# An antibody Fv against a phage tail assembly protein

The surface that the binder covered on its target, a phage tail assembly protein from Nitrosomonadales, was largely helical, with strands at one edge and a loop near the end of the chain. It mixed hydrophobic side chains with charged groups and accessible backbone. All structures and binding effects described here were predicted by computation, and none was measured.

Target sequence: MAFKLAVSETYPHAVIVQLPGEKTPRKLELDFYRLSQAQLTDLSARSRAGEIDDKQFGREVVAGWSGKAVTDEAGDAIEFSASALEQLLEVYPVPASIVTAFYESIGGAKQKN

Starting Fv: VH: QVQLVQSGAEVKKPGSSVKVSCKASGGDIVVPKISWVRQAPGQGLEWMGWINMLTDVTNYAQKFQGRVIITADESSNTAYMELNSLKSEDTAVYYCAKHDYYAGFFDDDSDSPGLDIWGQGTMVTVSS VL: DIVLTQTPLSLPVSLGDQASISCRSSQSLDELFFLTFFHWYLQKPGQSPKLLIYKISNLESGVPDRFSGSGSGTDFTLKISRVEAEDLGVYFCSQELIGGHSTFGAGTKLELK

Computed backbone of the complex, before any changes:
Amino acid sequence: MAFKLAVSETYPHAVIVQLPGEKTPRKLELDFYRLSQAQLTDLSARSRAGEIDDKQFGREVVAGWSGKAVTDEAGDAIEFSASALEQLLEVYPVPASIVTAFYESIGGAKQKN
Amino acid sequence: QVQLVQSGAEVKKPGSSVKVSCKASGGDIVVPKISWVRQAPGQGLEWMGWINMLTDVTNYAQKFQGRVIITADESSNTAYMELNSLKSEDTAVYYCAKHDYYAGFFDDDSDSPGLDIWGQGTMVTVSS
Amino acid sequence: DIVLTQTPLSLPVSLGDQASISCRSSQSLDELFFLTFFHWYLQKPGQSPKLLIYKISNLESGVPDRFSGSGSGTDFTLKISRVEAEDLGVYFCSQELIGGHSTFGAGTKLELK
């Protein structure tokens, strides 16, 4: 099969979040932007230089989510929006969890026993 | 403080496999990521791979791809490194080391990325 | 993978000397598309390695202020203002790609003349 140059602009990836005081990590299923090598280089350089923080990193890599990936207290789905993303990024330590998950989505492989 | 305690020394024949354990204990800190690093006698440090203990995502050094399997047992807070098809040049001390927890990557000095806690090492000797 | 080249490989000193160890990366750490951090480790005789300096210049807890780290791009330096006996051992530089590979320099043995 030939390699199609037209790849998807986004891809799904699970972010695992260990909230303080909880025994079981939570799964947060997000869509990430498929960044080019130039975009990745720029993002990483600005991050290492301290020019952006974890929340801003999240704003730049999270393209969305679907279904009930994020819910309110009643268990109803919260649709993706800029405002909904800001609420999510206020949950400690979701921003750092996103940074970790993003780079792992590029460089890592899932392994199950 | 978190401690990493590794399984004991092993003597293996060429072509066999070894599986080294690394149990994290102590402290309230979740250990999210473990790296395995080896050191041949009189030589430097060689990174083999890491596992995210929460996600089971792994990443292996190119040299070990296809021979190394790193796994985790979350219920026992234990990571394992299995190296297959052993050769004499695999004789080394094998270390596990924890990555610092990244609660904030870009906060000024609040978290230190890097391998902050190391196990005691496990000597693996491969000889006929 | 990023190759780290340390110089010198052996550094004989007298107690009280200033010591300087260099580490050069094969690629600029500011130009990689993964987020990248640079660290120094010390391995004393018969011991496991210990993190000494993280993110180029930050001293790990308990590390005396006679140690310093500096550098950017491809060139990094560790300095000891006045060598003490407990400083003897092998120093390794390291780079960490978040979500990717890590590598170590070959080591610099700090030893008595």

Numbering is sequential along each chain, and residues without a heavy-chain or light-chain label belong to the target. Initially, heavy-chain K33 formed a salt bridge with E104, while CDR-H2 reached from I16 to the G107–Q111 stretch. CDR-H3 lay against D54, F57 and V99, and CDR-L1 covered L40, S44 and Y103. Each trial was built on and compared with the best design so far, called the reference.

Trial 1. Heavy-chain T58D with light-chain D30S and G99F ranked worse than the starting design. The threonine had hydrogen-bonded to A109 and Q111, whereas aspartate only grazed A109. Serine gained a backbone hydrogen bond to R48, and phenylalanine packed against T100, Y103 and E104. The salt bridge from heavy-chain K33 disappeared, suggesting that the new packing came at the expense of valuable polar contacts.

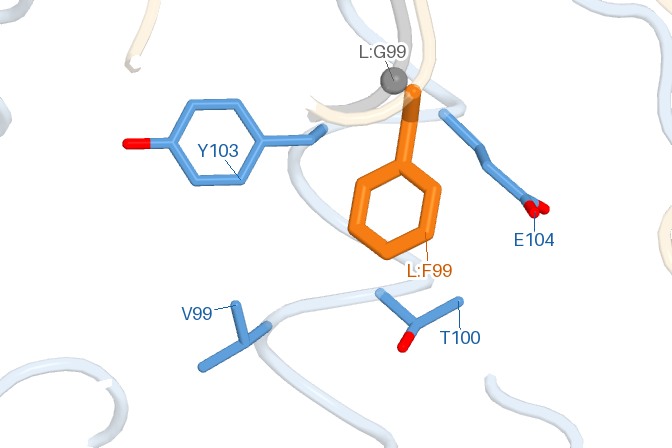
Light-chain G99F beside target T100, Y103 and E104, with the old side chain gray, the new one orange and target residues blue. Here and below, any dashes link polar atoms that lie close in one sampled model; some don't hold up in repeat predictions, and the text doesn't count them.

Trial 2. Heavy-chain L54A with light-chain L29Y and G99K scored far below the reference. The mutations trimmed a leucine resting on I16, enlarged a residue near R48 and put a long, charged side chain beside Y103 and E104. The complex could not be modelled with confidence, so no contacts explained the result.

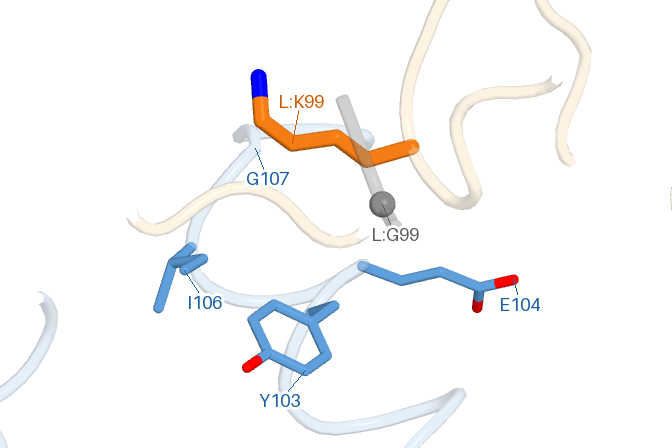
Light-chain G99K with target Y103, E104, I106 and G107.

Trial 3. Heavy-chain T55V with light-chain F33L and F34D was predicted to weaken binding. Valine still touched I16 but lost the threonine's backbone hydrogen bond to K110, while leucine preserved the contacts with L40, T41 and S44. Aspartate scarcely reached Y103 and I106, where phenylalanine had packed. A carboxylate was probably a poor match for that hydrophobic patch, although heavy-chain hydrogen bonds to Q111 also vanished.

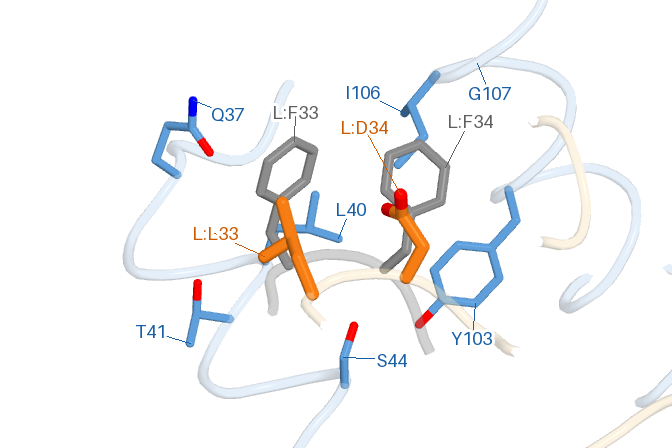
Light-chain F33L and F34D with target L40, S44, Y103 and I106.

Trial 4. Heavy-chain N52Y and V57A with light-chain F34V came out far behind in the prediction. Tyrosine replaced the asparagine's hydrogen bond to E104 with packing on T100 and E104. Alanine touched Q111 instead of G108 and A109, and heavy-chain T58 lost its bonds to A109. The light-chain valine retained Y103 but no longer covered I106 or G107. Both chains thus seemed to loosen their hold on the end of this helix.

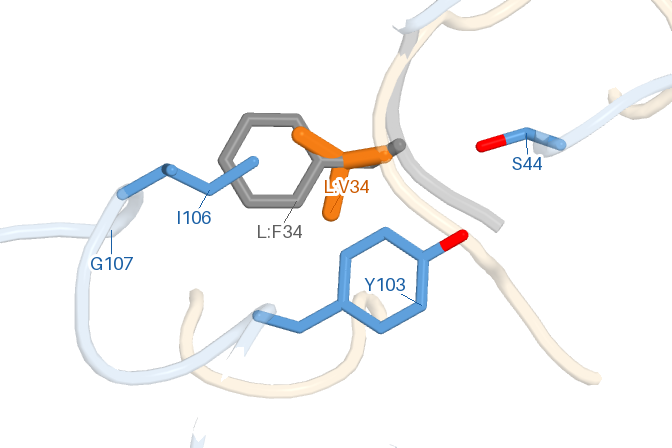
Light-chain F34V with target Y103, I106 and G107.

Trial 5. Light-chain L32I, F33P, F34I and L35N ranked worse. The first mutation removed a faint contact with S44, and proline kept T41 and S44 but released L40. Isoleucine in place of phenylalanine reached L40 and Y103 while giving up I106 and G107. Asparagine exchanged packing on Y103 for hydrogen bonds to it and R48, which apparently did not repay the lost hydrophobic cover.

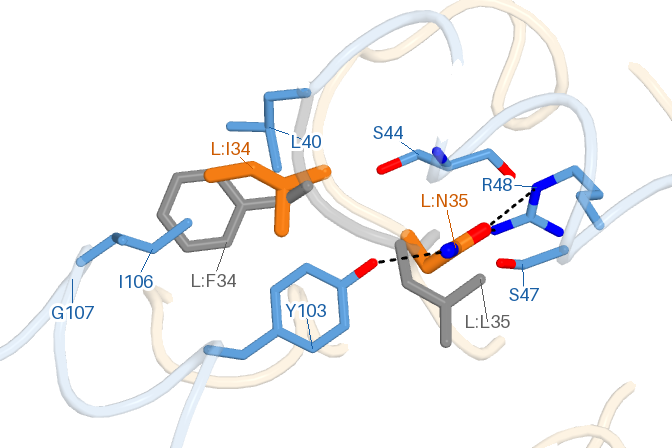
Light-chain L35N and F34I with target L40, R48, Y103 and I106.

Trial 6. Heavy-chain P32I and F105L with light-chain L32T scored above the reference and replaced it. Proline had made no lasting contact, but isoleucine packed against the hydrophobic I16 and P25. Leucine kept V99 and the backbone bond to D54 while leaving A96 and T100. Threonine hydrogen-bonded to R48, and heavy-chain Y101 gained a hydrogen bond to E104. Broader coverage plausibly helped, though no mutation was tested alone.

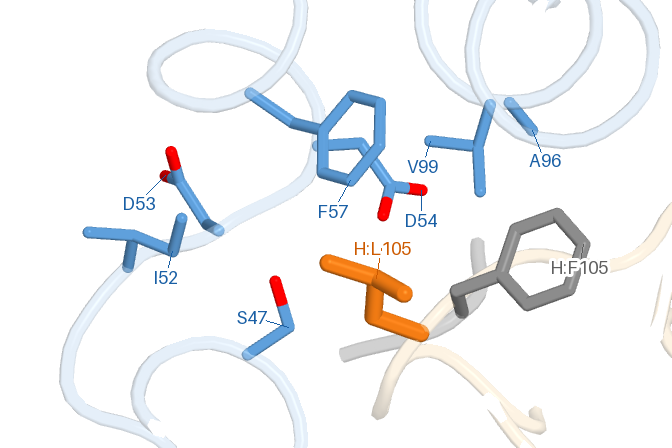
Heavy-chain F105L with target D54, F57, A96 and V99.

Trial 7. Light-chain L29Y, F33Y and G99L ranked far worse. The original residues had offered, respectively, a backbone bond to R48, packing on Q37 and L40, and a close approach to Y103 and E104. No reliable complex emerged. As in trial 2, light-chain positions 29 and 99 had both grown, so crowding was possible but unconfirmed.

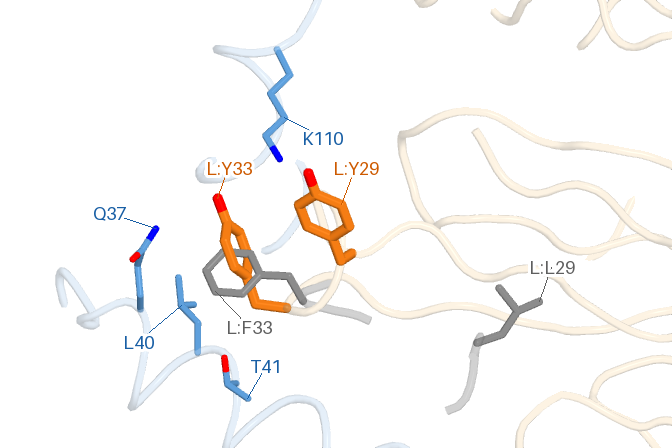
Light-chain F33Y and L29Y with target Q37, L40, T41 and K110.

Trial 8. Heavy-chain D28Y, Y101H and G104N with light-chain I98L left the ranking about level, and the reference stayed. The new tyrosine packed on K23, and leucine added T100 to the existing Y103 contact. Histidine lost the old tyrosine's packing and hydrogen bond at E104, while asparagine, like glycine, only brushed D54 and A96. Gains and losses may have cancelled.

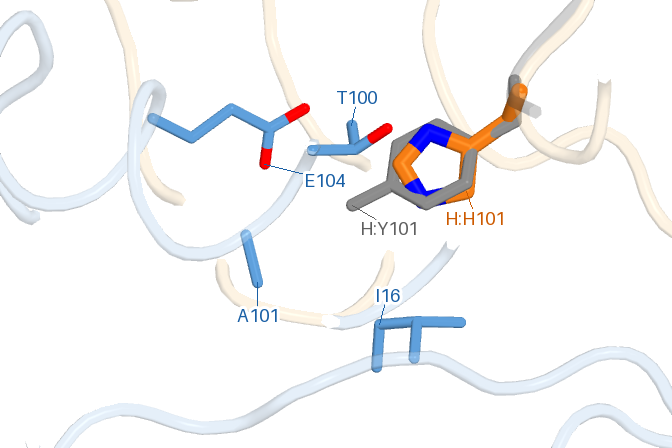
Heavy-chain Y101H with target I16, T100 and E104.

Trial 9. Heavy-chain Y101E and F106L with light-chain D30E made little difference to the prediction and were not kept. The heavy-chain glutamate touched Q18 instead of I16, T100 and the like-charged E104. Leucine extended the contact with S47 to D53, D54 and F57, while the light-chain glutamate lost a backbone bond to R48. Once again, removing the tyrosine carried no evident net cost.

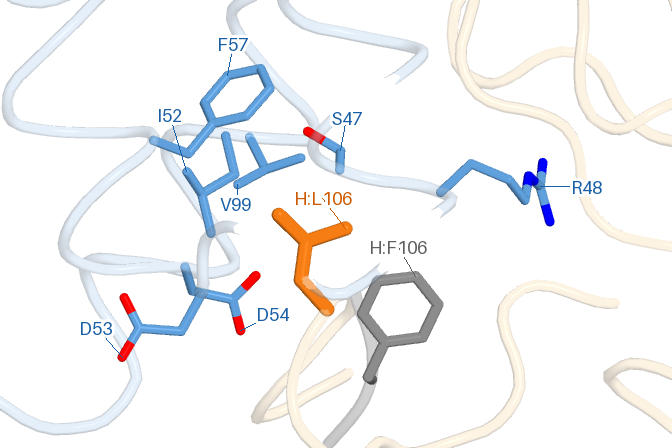
Heavy-chain F106L with target S47, D53, D54 and F57.

Trial 10. Heavy-chain I32M with light-chain L35D and G99Y was predicted to weaken binding greatly. Methionine kept P25 but lost I16, and aspartate traded packing on S47, R48 and Y103 for a salt bridge with R48. Tyrosine packed against T100, Y103 and E104, and heavy-chain K33 and W50 lost their hold on E104. The salt bridge to E104 had also broken in trial 1, suggesting that a ring in place of this glycine disturbed the neighboring heavy chain.

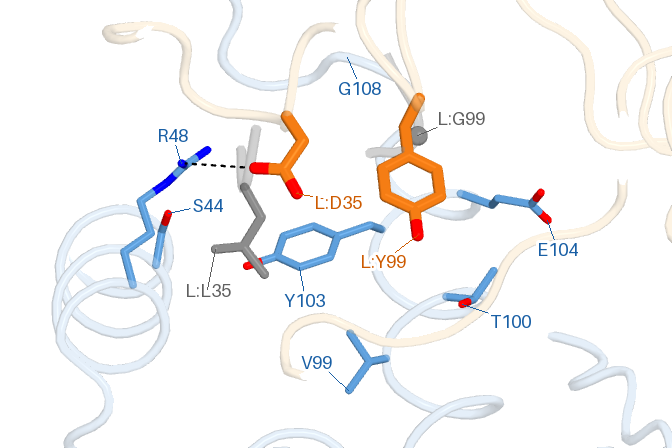
Light-chain G99Y and L35D with target R48, T100, Y103 and E104.

Trial 11. Heavy-chain T55S, Y101E and A103S with light-chain D30E scored about even with the reference, which was retained. Serine gave up the threonine's packing on I16 and bond to K110, and the heavy-chain glutamate left the interface. Heavy-chain S103 came within slight reach of A96, while the light-chain glutamate preserved the backbone bond to R48. Heavy-chain Y102 shifted from Q18 toward D54, A96 and V99, perhaps compensating.

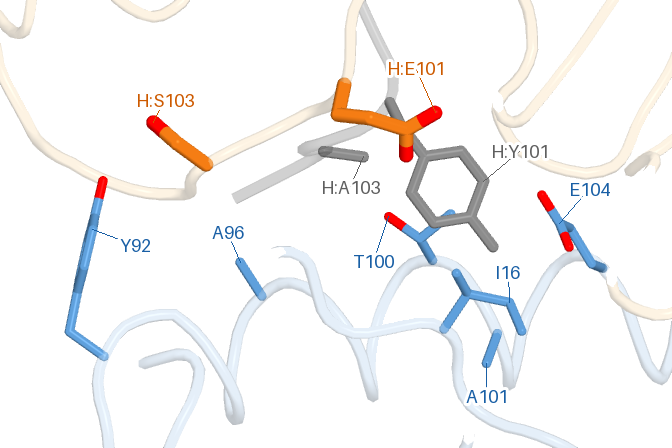
Heavy-chain Y101E and A103S with target I16, A96, T100 and E104.

Trial 12. Heavy-chain F106Q with light-chain F33I and I98L came out ahead, and all were carried forward. Glutamine exchanged packing on S47 for a hydrogen bond to the backbone of I52. Isoleucine released Q37 but kept L40 and the backbone bond to S44, so an aromatic ring appeared unnecessary there. Leucine again covered both T100 and Y103, as it had without net benefit in trial 8. The gain could not be assigned to one mutation.

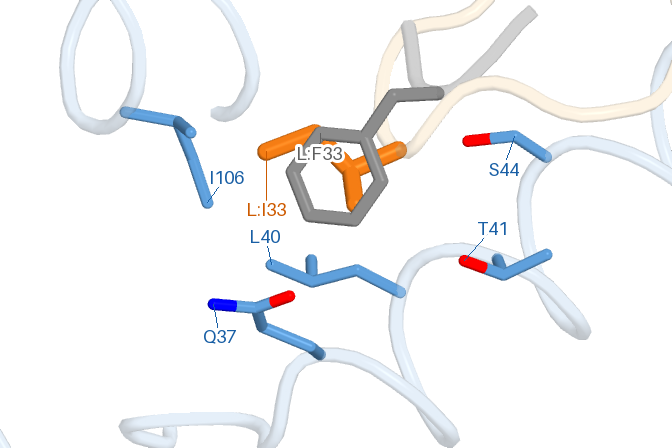
Light-chain F33I with target Q37, L40 and S44.

Trial 13. Heavy-chain D56G and P113D with light-chain L29P ranked about the same and were set aside. Glycine, like aspartate before it, only skimmed A109 through Q111, and heavy-chain position 113 stayed out of steady contact. The light-chain proline kept the backbone bond to R48 and added packing there, but light-chain L98 lost T100. These modest shifts fitted the unchanged ranking.

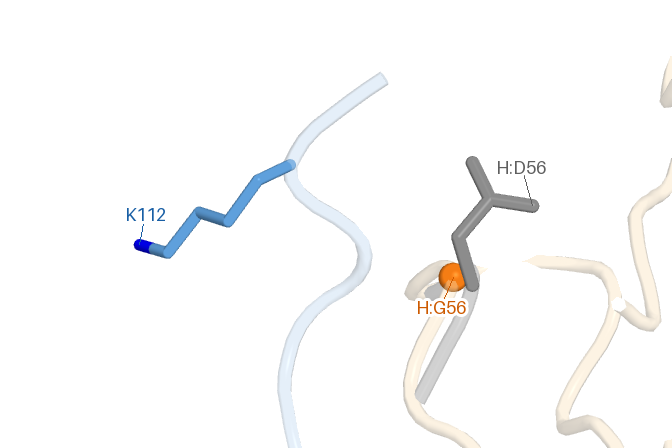
Heavy-chain D56G with target K112.

Trial 14. Heavy-chain D56G and A103S with light-chain L29P and L35P were predicted to strengthen binding and gave the new reference. Glycine remained peripheral, and light-chain P29 kept the bond to R48. Serine formed a backbone hydrogen bond to T100, which alanine had only grazed. Light-chain P35 retained Y103 but left S47 and R48, and heavy-chain E74 gained a salt bridge with K27. Since D56G and L29P had brought no net gain in trial 13, the other mutations were the likelier contributors, perhaps by adjusting loop shape.

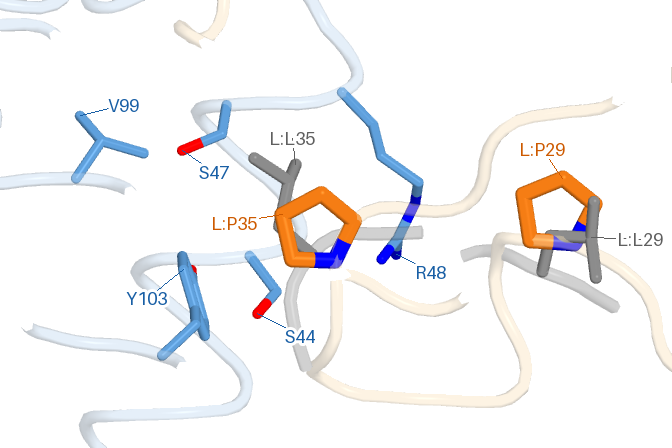
Light-chain L35P and L29P with target S47, R48 and Y103.

Trial 15. Heavy-chain N52H and Y102L with light-chain G99T scored far below the reference and were discarded. Histidine packed on I16 instead of hydrogen-bonding to E104. The tyrosine had bonded to the backbone of I16 and Q18, but leucine, lacking a hydroxyl, settled against P93 and A96. Threonine packed on Y103 where glycine had made only light contact. The lost hydrogen bonds offered a plausible explanation.

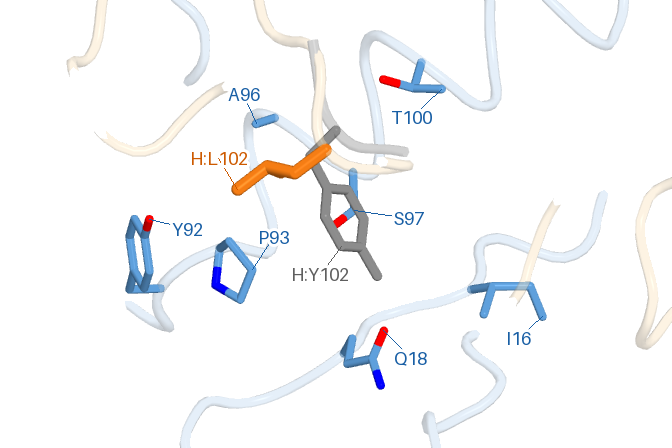
Heavy-chain Y102L with target I16, Q18, P93 and A96.

The design from trial 14 was the best overall and ranked far above the start, with a confidently modelled interface. It carried heavy-chain P32I, D56G, A103S, F105L and F106Q, and light-chain L29P, L32T, F33I, L35P and I98L.

Final Fv: VH: QVQLVQSGAEVKKPGSSVKVSCKASGGDIVVIKISWVRQAPGQGLEWMGWINMLTGVTNYAQKFQGRVIITADESSNTAYMELNSLKSEDTAVYYCAKHDYYSGLQDDDSDSPGLDIWGQGTMVTVSS VL: DIVLTQTPLSLPVSLGDQASISCRSSQSPDETIFPTFFHWYLQKPGQSPKLLIYKISNLESGVPDRFSGSGSGTDFTLKISRVEAEDLGVYFCSQELLGGHSTFGAGTKLELK

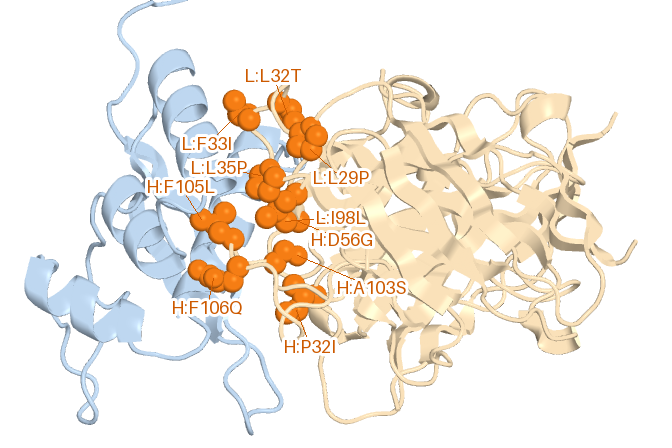
The final complex, with the target pale blue, the binder pale orange and side chains that differ from the start as orange spheres.

The predictions favored short polar partners or complementary charge around E104, supplied by heavy-chain N52 and K33 beside the ring of W50. They also favored heavy-chain T58 bonding to the A109 backbone and heavy-chain Y102 bonding along I16 to Q18. Hydrophobic side chains suited the remaining patches: heavy-chain I32 and L54 on I16 and P25, heavy-chain L105 on F57 and V99, and light-chain I33 on L40. Around Y103, the preferred set was aromatic light-chain F34 with nonpolar P35 and L98, while R48 was held through backbone hydrogen bonds.

Every design that replaced light-chain G99, light-chain F34 or heavy-chain N52 ranked lower, as did those placing aspartate against Y103 or tyrosine at light-chain position 29. Although these mutations always came in groups, the predictions favored avoiding them, and above all leaving room beside E104 for its polar partners.